Changing an antibody against a bacterial molybdenum cofactor biosynthesis protein

The target, a bacterial molybdenum cofactor biosynthesis protein: MKIIKLEWRRLTQGGKTCDRCSDTGWEVRRAASELRKLGWEVLLEEIPLDEESLDQSNIILINGVPIEEILPGAQKSESCCASCGEMLGAPVMCRTVQYNGTTHEAIPASMIMEAAALCKEEFSE

The starting antibody Fv and first baseline, numbered sequentially along each chain: VH: EVQLVESGGGLVQPGGSLRLSCAASGFKLRRFRMHWVRQAPGKGLEWVASILYIVDRTSYADSVKGRFTISADTSKNTAYLQMNSLRAEDTAVYYCARSDYDDKGYWGQGTLVTVSS VL: DIQMTQSPSSLSASVGDRVTITCRASQSIFYDVAWYQQKPGKAPKLLIYSAKKLQSGVPSRFSGSRSGTDFTLTISSLQPEDFATYYCQQYNTRRFTFGQGTKVEIK

This is the structural model for those sequences.
């Protein structure tokens, strides 16, 4: 059985998160479910962040490593984020992940599962 | 306490080889991206190579690609830089550093490599 | 590779002066800029990460900012221990790059 730690960090304000992060949240939970169906043990953590940590919002970590570091050719990028701007009351740029010629504002489950499969070690504390 | 201790520097002739070590303590090297950064005398900082152990991924500056190899031994919690076909322009202090998504920027004290006849 | 164009290459300032150093990235790099201080014979010391976050133990007179691809390190009131060389660094990609450095000298 393969063990991984899947961590998702997202900006919250008043217990709510923005639409972009909510979409990623659905994908993260789907990825965890699919990995468990394949016989993996998935330790899922969802970590709320405050406004000072906006630059870390929508980060997905597998065994402590961001998925854009794991996926070959993936890069951090950014786009104007209306939903986080509305939540924070000011225009903001939010992180995105560019992968295979596509910019992902919400991180699809397929990318999460691909990144998990590339890690050569199981999670250990 | 987090520590990075470089060793293995010295005087070597052009065309020679040298292996640098970076002994890490206070953290598990396998969980971080490890780097070598060098600084020629009186010059600025130049990134040389990095390794992310968990996915076995290495990257190299164009100036050293094909001549230098970065590796790690997680049982000894140590990173290495194998330097082959050394040139005079490789003369520098070589620093070991670690990074994380949270980037606390931890560096060793450096080891001097001198490439001279 | 992403080029980090740092300016000025050197400056002279008096204790108490406000000092500003800039770096321009050749492309969008989000907030992925660090600023380092280096004194002769010493390893670089991290001051600022994520463009504007102050590293623990660094005095509050240091600050960083971002405007598009332009990044700035500011020392609000220069102290005698601040005479050093400063470097910006991008870590947006796996192939890190540094600015050429700014030497801050006492006038």
């Amino acid at each position: 059985m393969k063990i991984i730690k899947l961590e998702w960090r997202r900006l919250t304000q008043g217990g709510k998160t923005c639409d972009r992060c909510s979409d990623t949240g659905w994908e993260v939970r789907r990825a965890a479910s699919e990995l468990r169906k394949l016989g993996w043990e998935v330790l899922l953590e969802e970590i709320p962040l405050d406004e000072e940590s906006l630059d870390q919002s929508n980060i997905i970590l597998i065994n402590g490593v961001p998925i854009e570091e794991i996926l070959p050719g993936a890069q951090k990028s950014e786009s104007c984020c209306a939903s986080c701007g509305e939540m924070l009351g000011a225009p903001v740029m939010c992180r995105t992940v560019q992968y295979n010629g596509t910019t992902h504002e919400a991180i699809p489950a397929s990318m999460i599962m691909e990144a998990a499969a590339l890690c050569k070690e199981e999670f250990s504390e | 306490e987090v520590q990075l201790v470089e060793s293995g520097g010295g005087l070597v002739q052009p065309g020679g080889s040298l292996r640098l070590s970076c002994a890490a303590s206070g953290f598990k090297l396998r969980r971080f991206r490890m780097h070598w950064v060098r600084q020629a005398p009186g010059k600025g900082l130049e990134w040389v190579a990095s390794i992310l152990y968990i996915v076995d991924r290495t990257s190299y500056a164009d100036s050293v690609k094909g001549r230098f190899t970065i590796s790690a031994d997680t049982s000894k919690n140590t990173a290495y830089l194998q330097m082959n076909s050394l040139r005079a322009e490789d003369t520098a202090v070589y620093y070991c550093a670690r990074s994380d998504y949270d980037d606390k920027g931890y560096w060793g004290q450096g080891t001097l490599v001198t490439v001279s006849s | 590779d992403i080029q980090m164009t740092q300016s000025p290459s050197s400056l002279s300032a008096s204790v108490g002066d406000r000092v500003t150093i800039t770096c321009r990235a050749s492309q969008s790099i989000f907030y992925d800029v660090a600023w380092y201080q280096q004194k002769p014979g010493k390893a670089p010391k991290l001051l600022i990460y994520s463009a504007k976050k102050l590293q623990s133990g660094v005095p509050s007179r240091f600050s960083g900012s971002r405007s598009g691809t332009d990044f700035t390190l500011t020392i609000s009131s220069l102290q005698p221990e601040d005479f050093a060389t400063y470097y910006c660094q991008q870590y947006n990609t796996r192939r890190f790059t540094f600015g050429q450095g700014t030497k801050v000298e006492i006038k």

All structures and outcomes here are computed predictions, and none comes from an experiment.

Would you expect heavy R30K with heavy R33N to push affinity up or down?

Result: Neither way, the prediction suggests. In CDR-H1, heavy K30 keeps the salt bridge to target E121 but drops arginine's hydrogen bond to target S124. Neutral heavy N33 gives up a salt bridge to target E69. Neither lost bond appears essential, and the baseline stays.

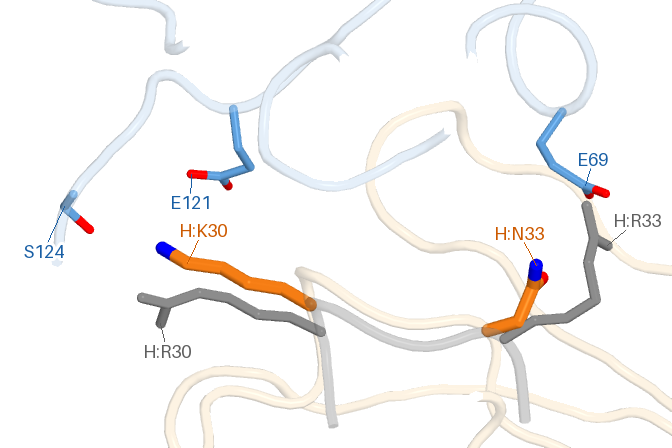
Heavy R30K and R33N near target E69, E121 and S124, with old side chains gray, new ones orange and target residues blue. Throughout, dashed lines are the polar contacts of just the one model drawn; the text counts only contacts that most of the models share.

Imagine a mutant that differs from the baseline only by heavy I54L and light F30V. How would its affinity compare?

Result: Predicted affinity is higher, and both changes enter the baseline. In CDR-H2, heavy L54 sits against target N63, V65 and C119 as isoleucine did, keeping the backbone hydrogen bond to target K120. In CDR-L1, the smaller light V30 leaves target D55, C94 and R95 and lies along the strand of K76, S77 and E78. Light N92 gains a hydrogen bond to target Q75. A closer fit to that strand may help, but neither change can be credited alone.

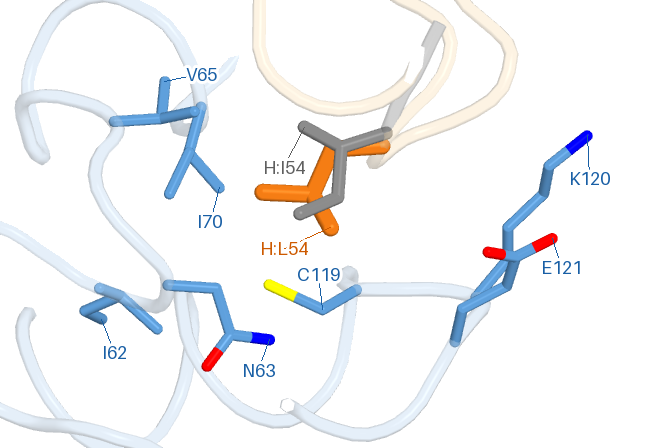
Heavy I54L among target N63, V65, I70, C119 and K120.

If we make heavy R31T and light N92G, do we lose affinity?

Result: Yes, predicted affinity falls, so the baseline stands. Heavy T31 loses arginine's hydrogen bond to the target S124 backbone and only grazes target N63 and V65. In CDR-L3, light N92 bonds to target Q75 and the K76 backbone, whereas glycine has no side chain and makes no lasting contact. Either loss could contribute.

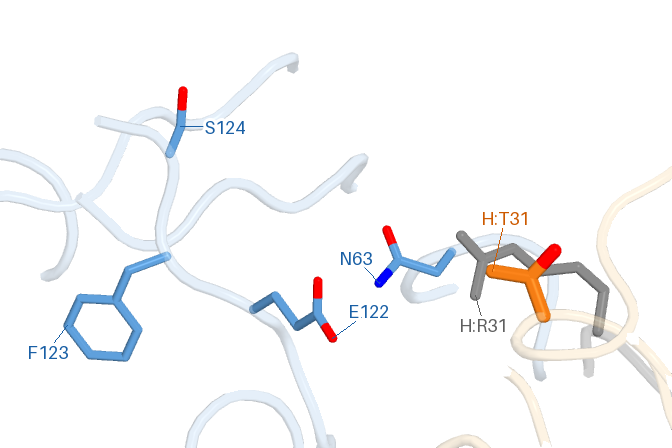
Heavy R31T near target N63, F123 and S124.

Which way do heavy Y53W and heavy L54K move affinity?

Result: Down sharply in the prediction, and the mutant is set aside. Heavy W53 still rests on target K120 but lacks tyrosine's hydrogen bond to target E121. Heavy K54 reaches the target N63 backbone and forms a salt bridge with target E122, yet abandons leucine's packing against target V65 and C119. The antibody also shifts on the target. A charge seems a poor substitute on this hydrophobic patch, though the bulkier tryptophan may share the blame.

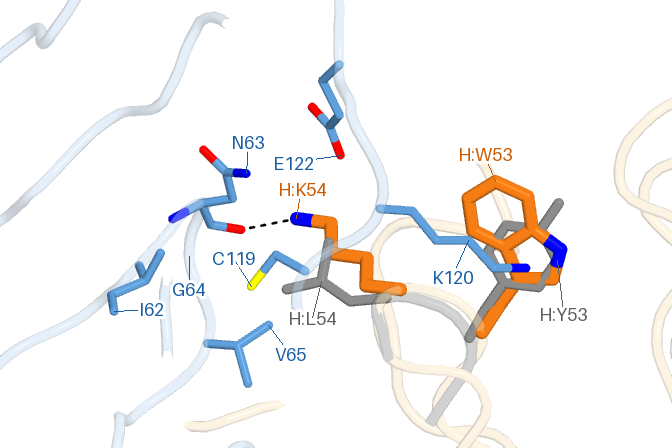
Heavy L54K and Y53W beside target N63, V65, C119, K120 and E122.

Suppose only heavy Y53N and light D32Y separate a mutant from the baseline. How do the two compare?

Result: The mutant has lower predicted affinity and is dropped. Heavy N53 hardly reaches target K120, where tyrosine lies against both K120 and E121. Light Y32 still touches target K76 but cannot form aspartate's salt bridge. Both changes to heavy Y53 accompany a decline, hinting that its ring and hydroxyl suit this spot.

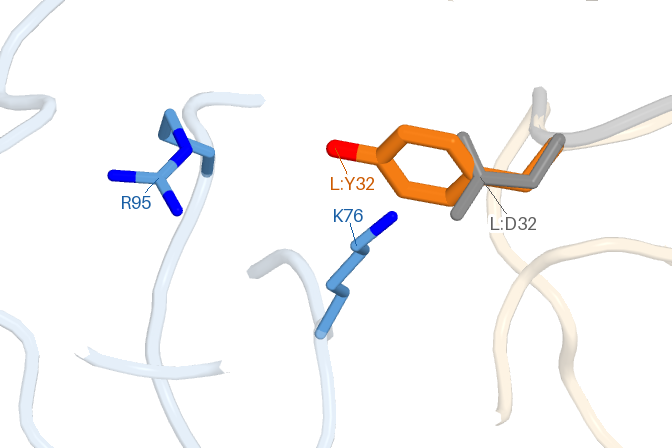
Light D32Y near target K76 and R95.

Do heavy L52G and light D32Q cost us affinity?

Result: Yes, the predicted loss is large, and we keep the baseline. Heavy G52 removes the leucine side chain that covers target V65 and E69, and nearby heavy L54 loses contact with target N63. Light Q32 touches target K76 without a salt bridge. Glycine may leave a gap and loosen CDR-H2, although the two effects cannot be separated.

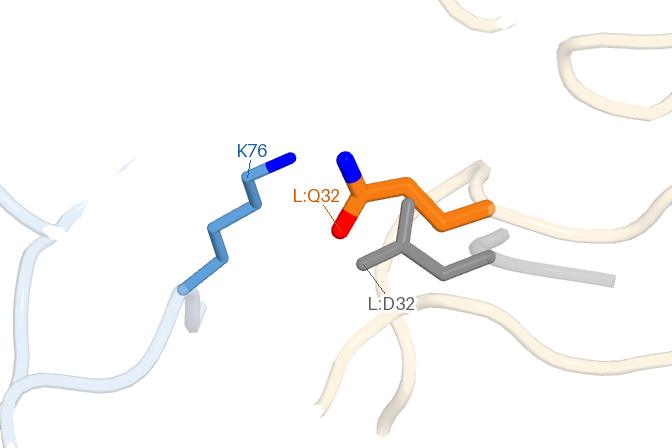
Light D32Q beside target K76.

What is your guess for heavy R30Y with light R94L: up or down?

Result: Apparently neither, so the prediction leaves the baseline in place. Heavy Y30 trades the salt bridge with target E121 for packing against target E122. Light L94 loses arginine's hydrogen bonds to the backbone of target E68, E69, L71 and A74. New contacts from heavy V55 to target C119 and from heavy Y101 to target Q56 and I59 may compensate.

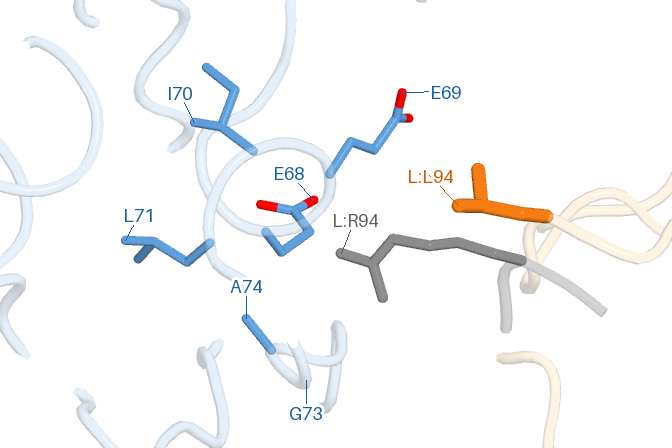
Light R94L near target E68, E69, L71 and A74.

Picture the baseline with just light K53R and light R94K. How does its affinity compare?

Result: Predicted affinity is comparable, and neither change is kept. In CDR-L2, light R53 preserves the salt bridge to target D55 and adds a hydrogen bond to the target E52 backbone. Light K94 still bonds to the backbone of target E68 and L71, though not E69 or A74. Both changes retain a long, positive side chain, which may explain the tolerance.

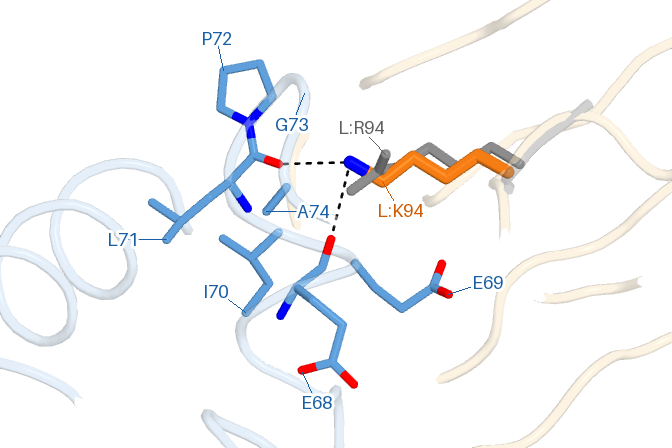
Light R94K beside target E68, E69, L71 and A74.

If we make heavy R31K and heavy R57W, does affinity suffer?

Result: Yes, it falls in the prediction, and the baseline holds. Heavy K31 loses the bond to the target S124 backbone and just brushes target F123. In CDR-H2, heavy W57 keeps arginine's contacts with target I70 and P72 but not its hydrogen bond to the E69 backbone. Heavy L52 also loses its packing on target E69, so the large ring may disturb its neighbors.

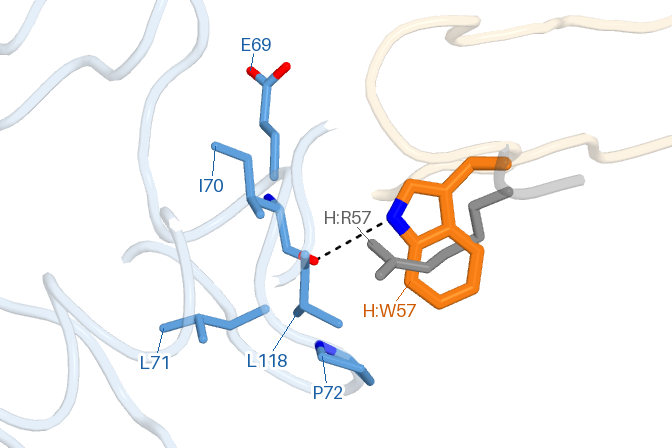
Heavy R57W near target E69, I70 and P72.

Would you say heavy R31T with heavy R57L raises or lowers affinity?

Result: Neither, by the prediction, and the baseline is unchanged. Heavy T31 again lets go of target S124, while heavy L57 cannot make arginine's hydrogen bonds to the backbone of target E69 and I70. Neither arginine seems indispensable. Since heavy R31T is tolerated here, light N92G becomes the likelier cause of the earlier decline, though it is never tested alone.

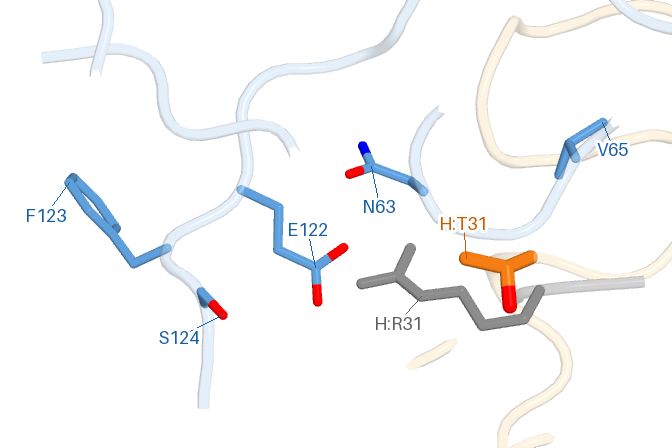
Heavy R31T near target N63, V65 and S124.

Imagine changing only heavy D102L and light Y91S. How would affinity compare with the baseline?

Result: It is predicted to be higher, and this mutant becomes the baseline. In CDR-H3, heavy L102 settles against target Q56, where aspartate has no stable contact. Neighboring heavy Y101 gains a hydrogen bond to target Q56 and packing against target I59. An uncharged residue may sit more easily beside the target's acidic D55. Light 91 makes no lasting contact before or after, so any contribution from it is probably indirect.

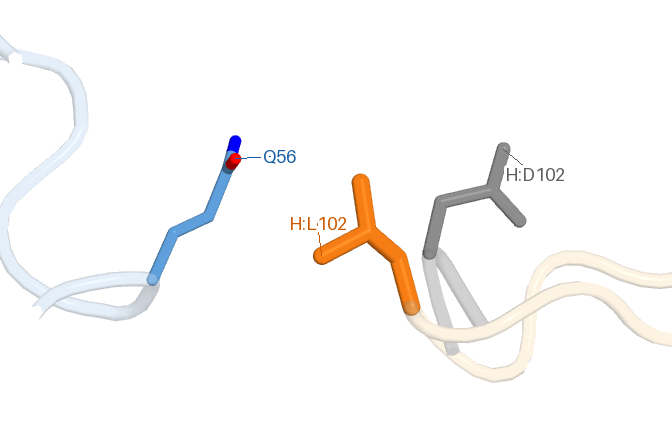
Heavy D102L beside target Q56.

Do we give up affinity by making heavy R30I and heavy D103G?

Result: No, predicted affinity is roughly kept, as is the baseline. Heavy I30 loses arginine's bonds to target E121 and S124. Heavy G103 removes a negative charge close to the likewise negative target E69. Relief of that repulsion could offset the lost bonds, or both changes may matter little.

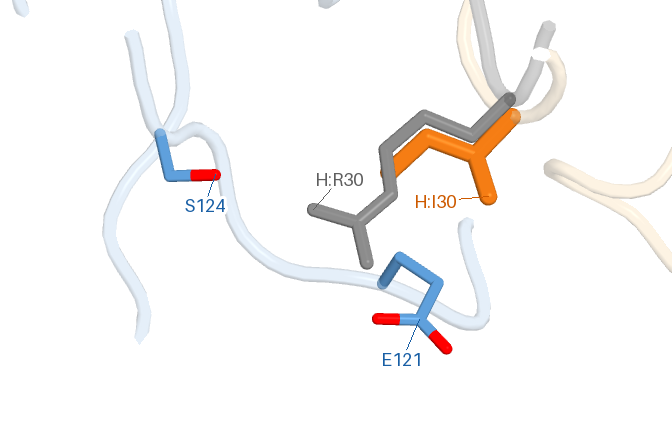
Heavy R30I near target E121 and S124.

Do you think heavy K28R and light D32E send affinity up or down?

Result: Neither direction stands out in the prediction, so the baseline remains. In CDR-H1, heavy R28 loses lysine's hydrogen bond to the backbone of E125, the target's last residue. Light E32 touches target K76 but, despite its charge, no longer forms the salt bridge. Both bonds seem dispensable.

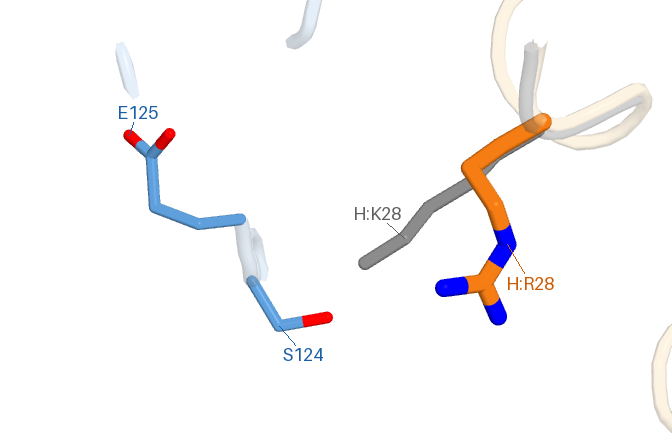
Heavy K28R near target S124 and E125.

Consider the baseline with only heavy R31L and heavy L52V added. How does it compare?

Result: Predicted affinity is lower, and the changes are discarded. Heavy L31 gives up arginine's contacts with target F123 and S124. The shorter heavy V52 scarcely reaches target V65 and E69, and heavy L54 loses contact with target I70. As with glycine, shortening heavy 52 may leave this patch poorly filled.

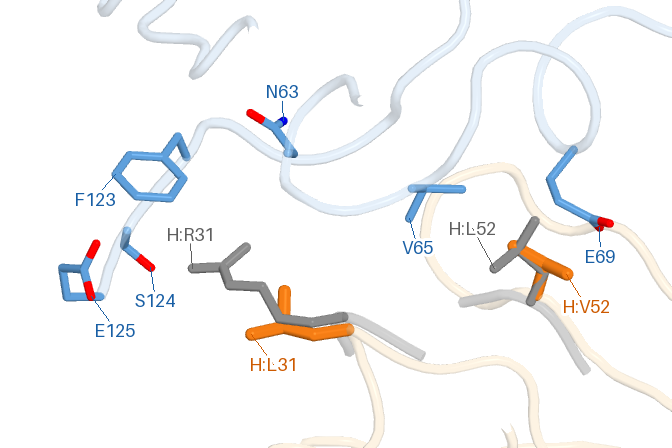
Heavy R31L and L52V near target V65, E69, F123 and S124.

If we make heavy R31N and light D32T, do we lose affinity?

Result: No, we gain predicted affinity, and both changes join the baseline. Heavy N31 leaves target F123 and S124 to sit lightly by target N63, G64 and V65, while heavy R30 switches its salt bridge from target E121 to E122. Light T32 stays against target K76 without a salt bridge. The contacts do not clearly explain the gain, but they suggest that the missing salt bridge alone does not account for the declines with light D32Y and D32Q.

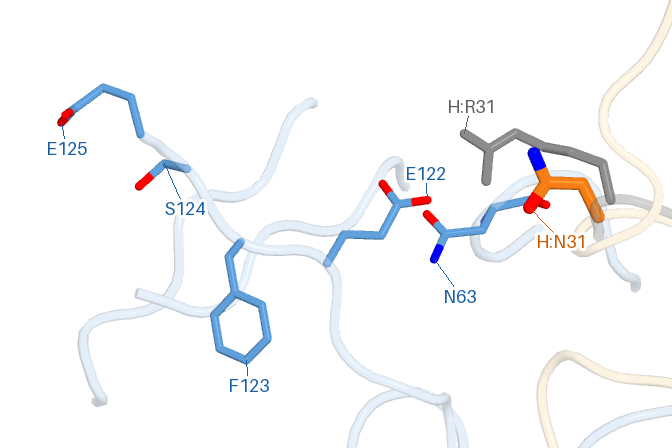
Heavy R31N near target N63, E122, F123 and S124.

Where would you expect heavy L52T and heavy L102D to take affinity, up or down?

Result: Down, in the prediction, and the baseline stays. Heavy T52 gains a hydrogen bond to target E69 but loses leucine's packing against target V65. Heavy D102 makes only a glancing contact with target Q56, and heavy Y101 loses its hydrogen bond there. Both changes replace leucine with a smaller polar residue, and the new bond seems not to repay the lost packing.

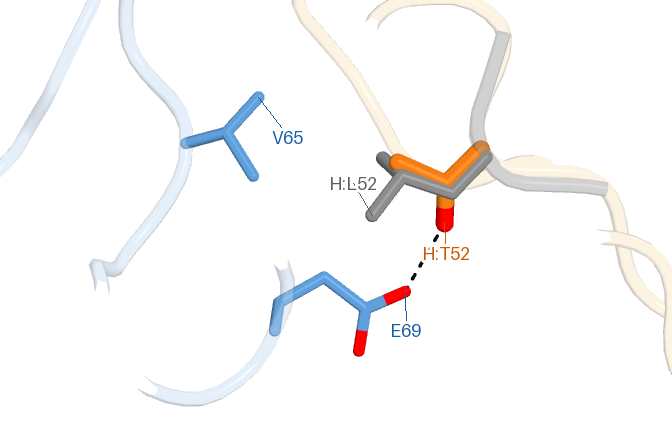
Heavy L52T beside target V65 and E69.

The best design overall carries heavy R31N, I54L and D102L with light F30V, D32T and Y91S. It is predicted to bind far better than the start, and its interface is modelled with confidence.

Its sequence: VH: EVQLVESGGGLVQPGGSLRLSCAASGFKLRNFRMHWVRQAPGKGLEWVASILYLVDRTSYADSVKGRFTISADTSKNTAYLQMNSLRAEDTAVYYCARSDYLDKGYWGQGTLVTVSS VL: DIQMTQSPSSLSASVGDRVTITCRASQSIVYTVAWYQQKPGKAPKLLIYSAKKLQSGVPSRFSGSRSGTDFTLTISSLQPEDFATYYCQQSNTRRFTFGQGTKVEIK

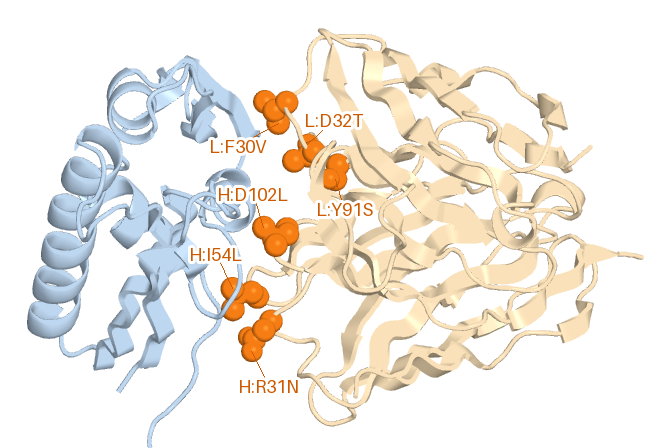
The whole final complex, with the target pale blue, the binder pale orange and side chains that differ from the start as orange spheres.

What does this target want from a binder? Because the changes come in pairs, each preference is an inference. The predictions most clearly favor hydrophobic packing from CDR-H2, with leucines at heavy 52 and 54 over the patch around target V65 and C119, and tyrosine at heavy 53 against target K120. In CDR-H3, they favor leucine at heavy 102 against target Q56, next to heavy Y101, which spans target R9, I59, L61 and P66. Along the target strand from K76 to E78, they favor compact residues, light V30 and T32. Asparagine is the preferred residue tried at heavy 31.

Salt bridges accompany this packing: heavy D56 to target K120, heavy R33 to target E69, light K53 to target D55 and light R66 to target E78. Heavy D56 and light R66 are untested, while heavy 28, 30 and 33 and light 94 tolerate the changes tried despite losing polar contacts. The predictions argue against shortening heavy 52, placing a charge at heavy 54, replacing heavy Y53 or restoring aspartate at heavy 102. More tentatively, they disfavor tryptophan at heavy 57, tyrosine or glutamine at light 32 and glycine at light 92.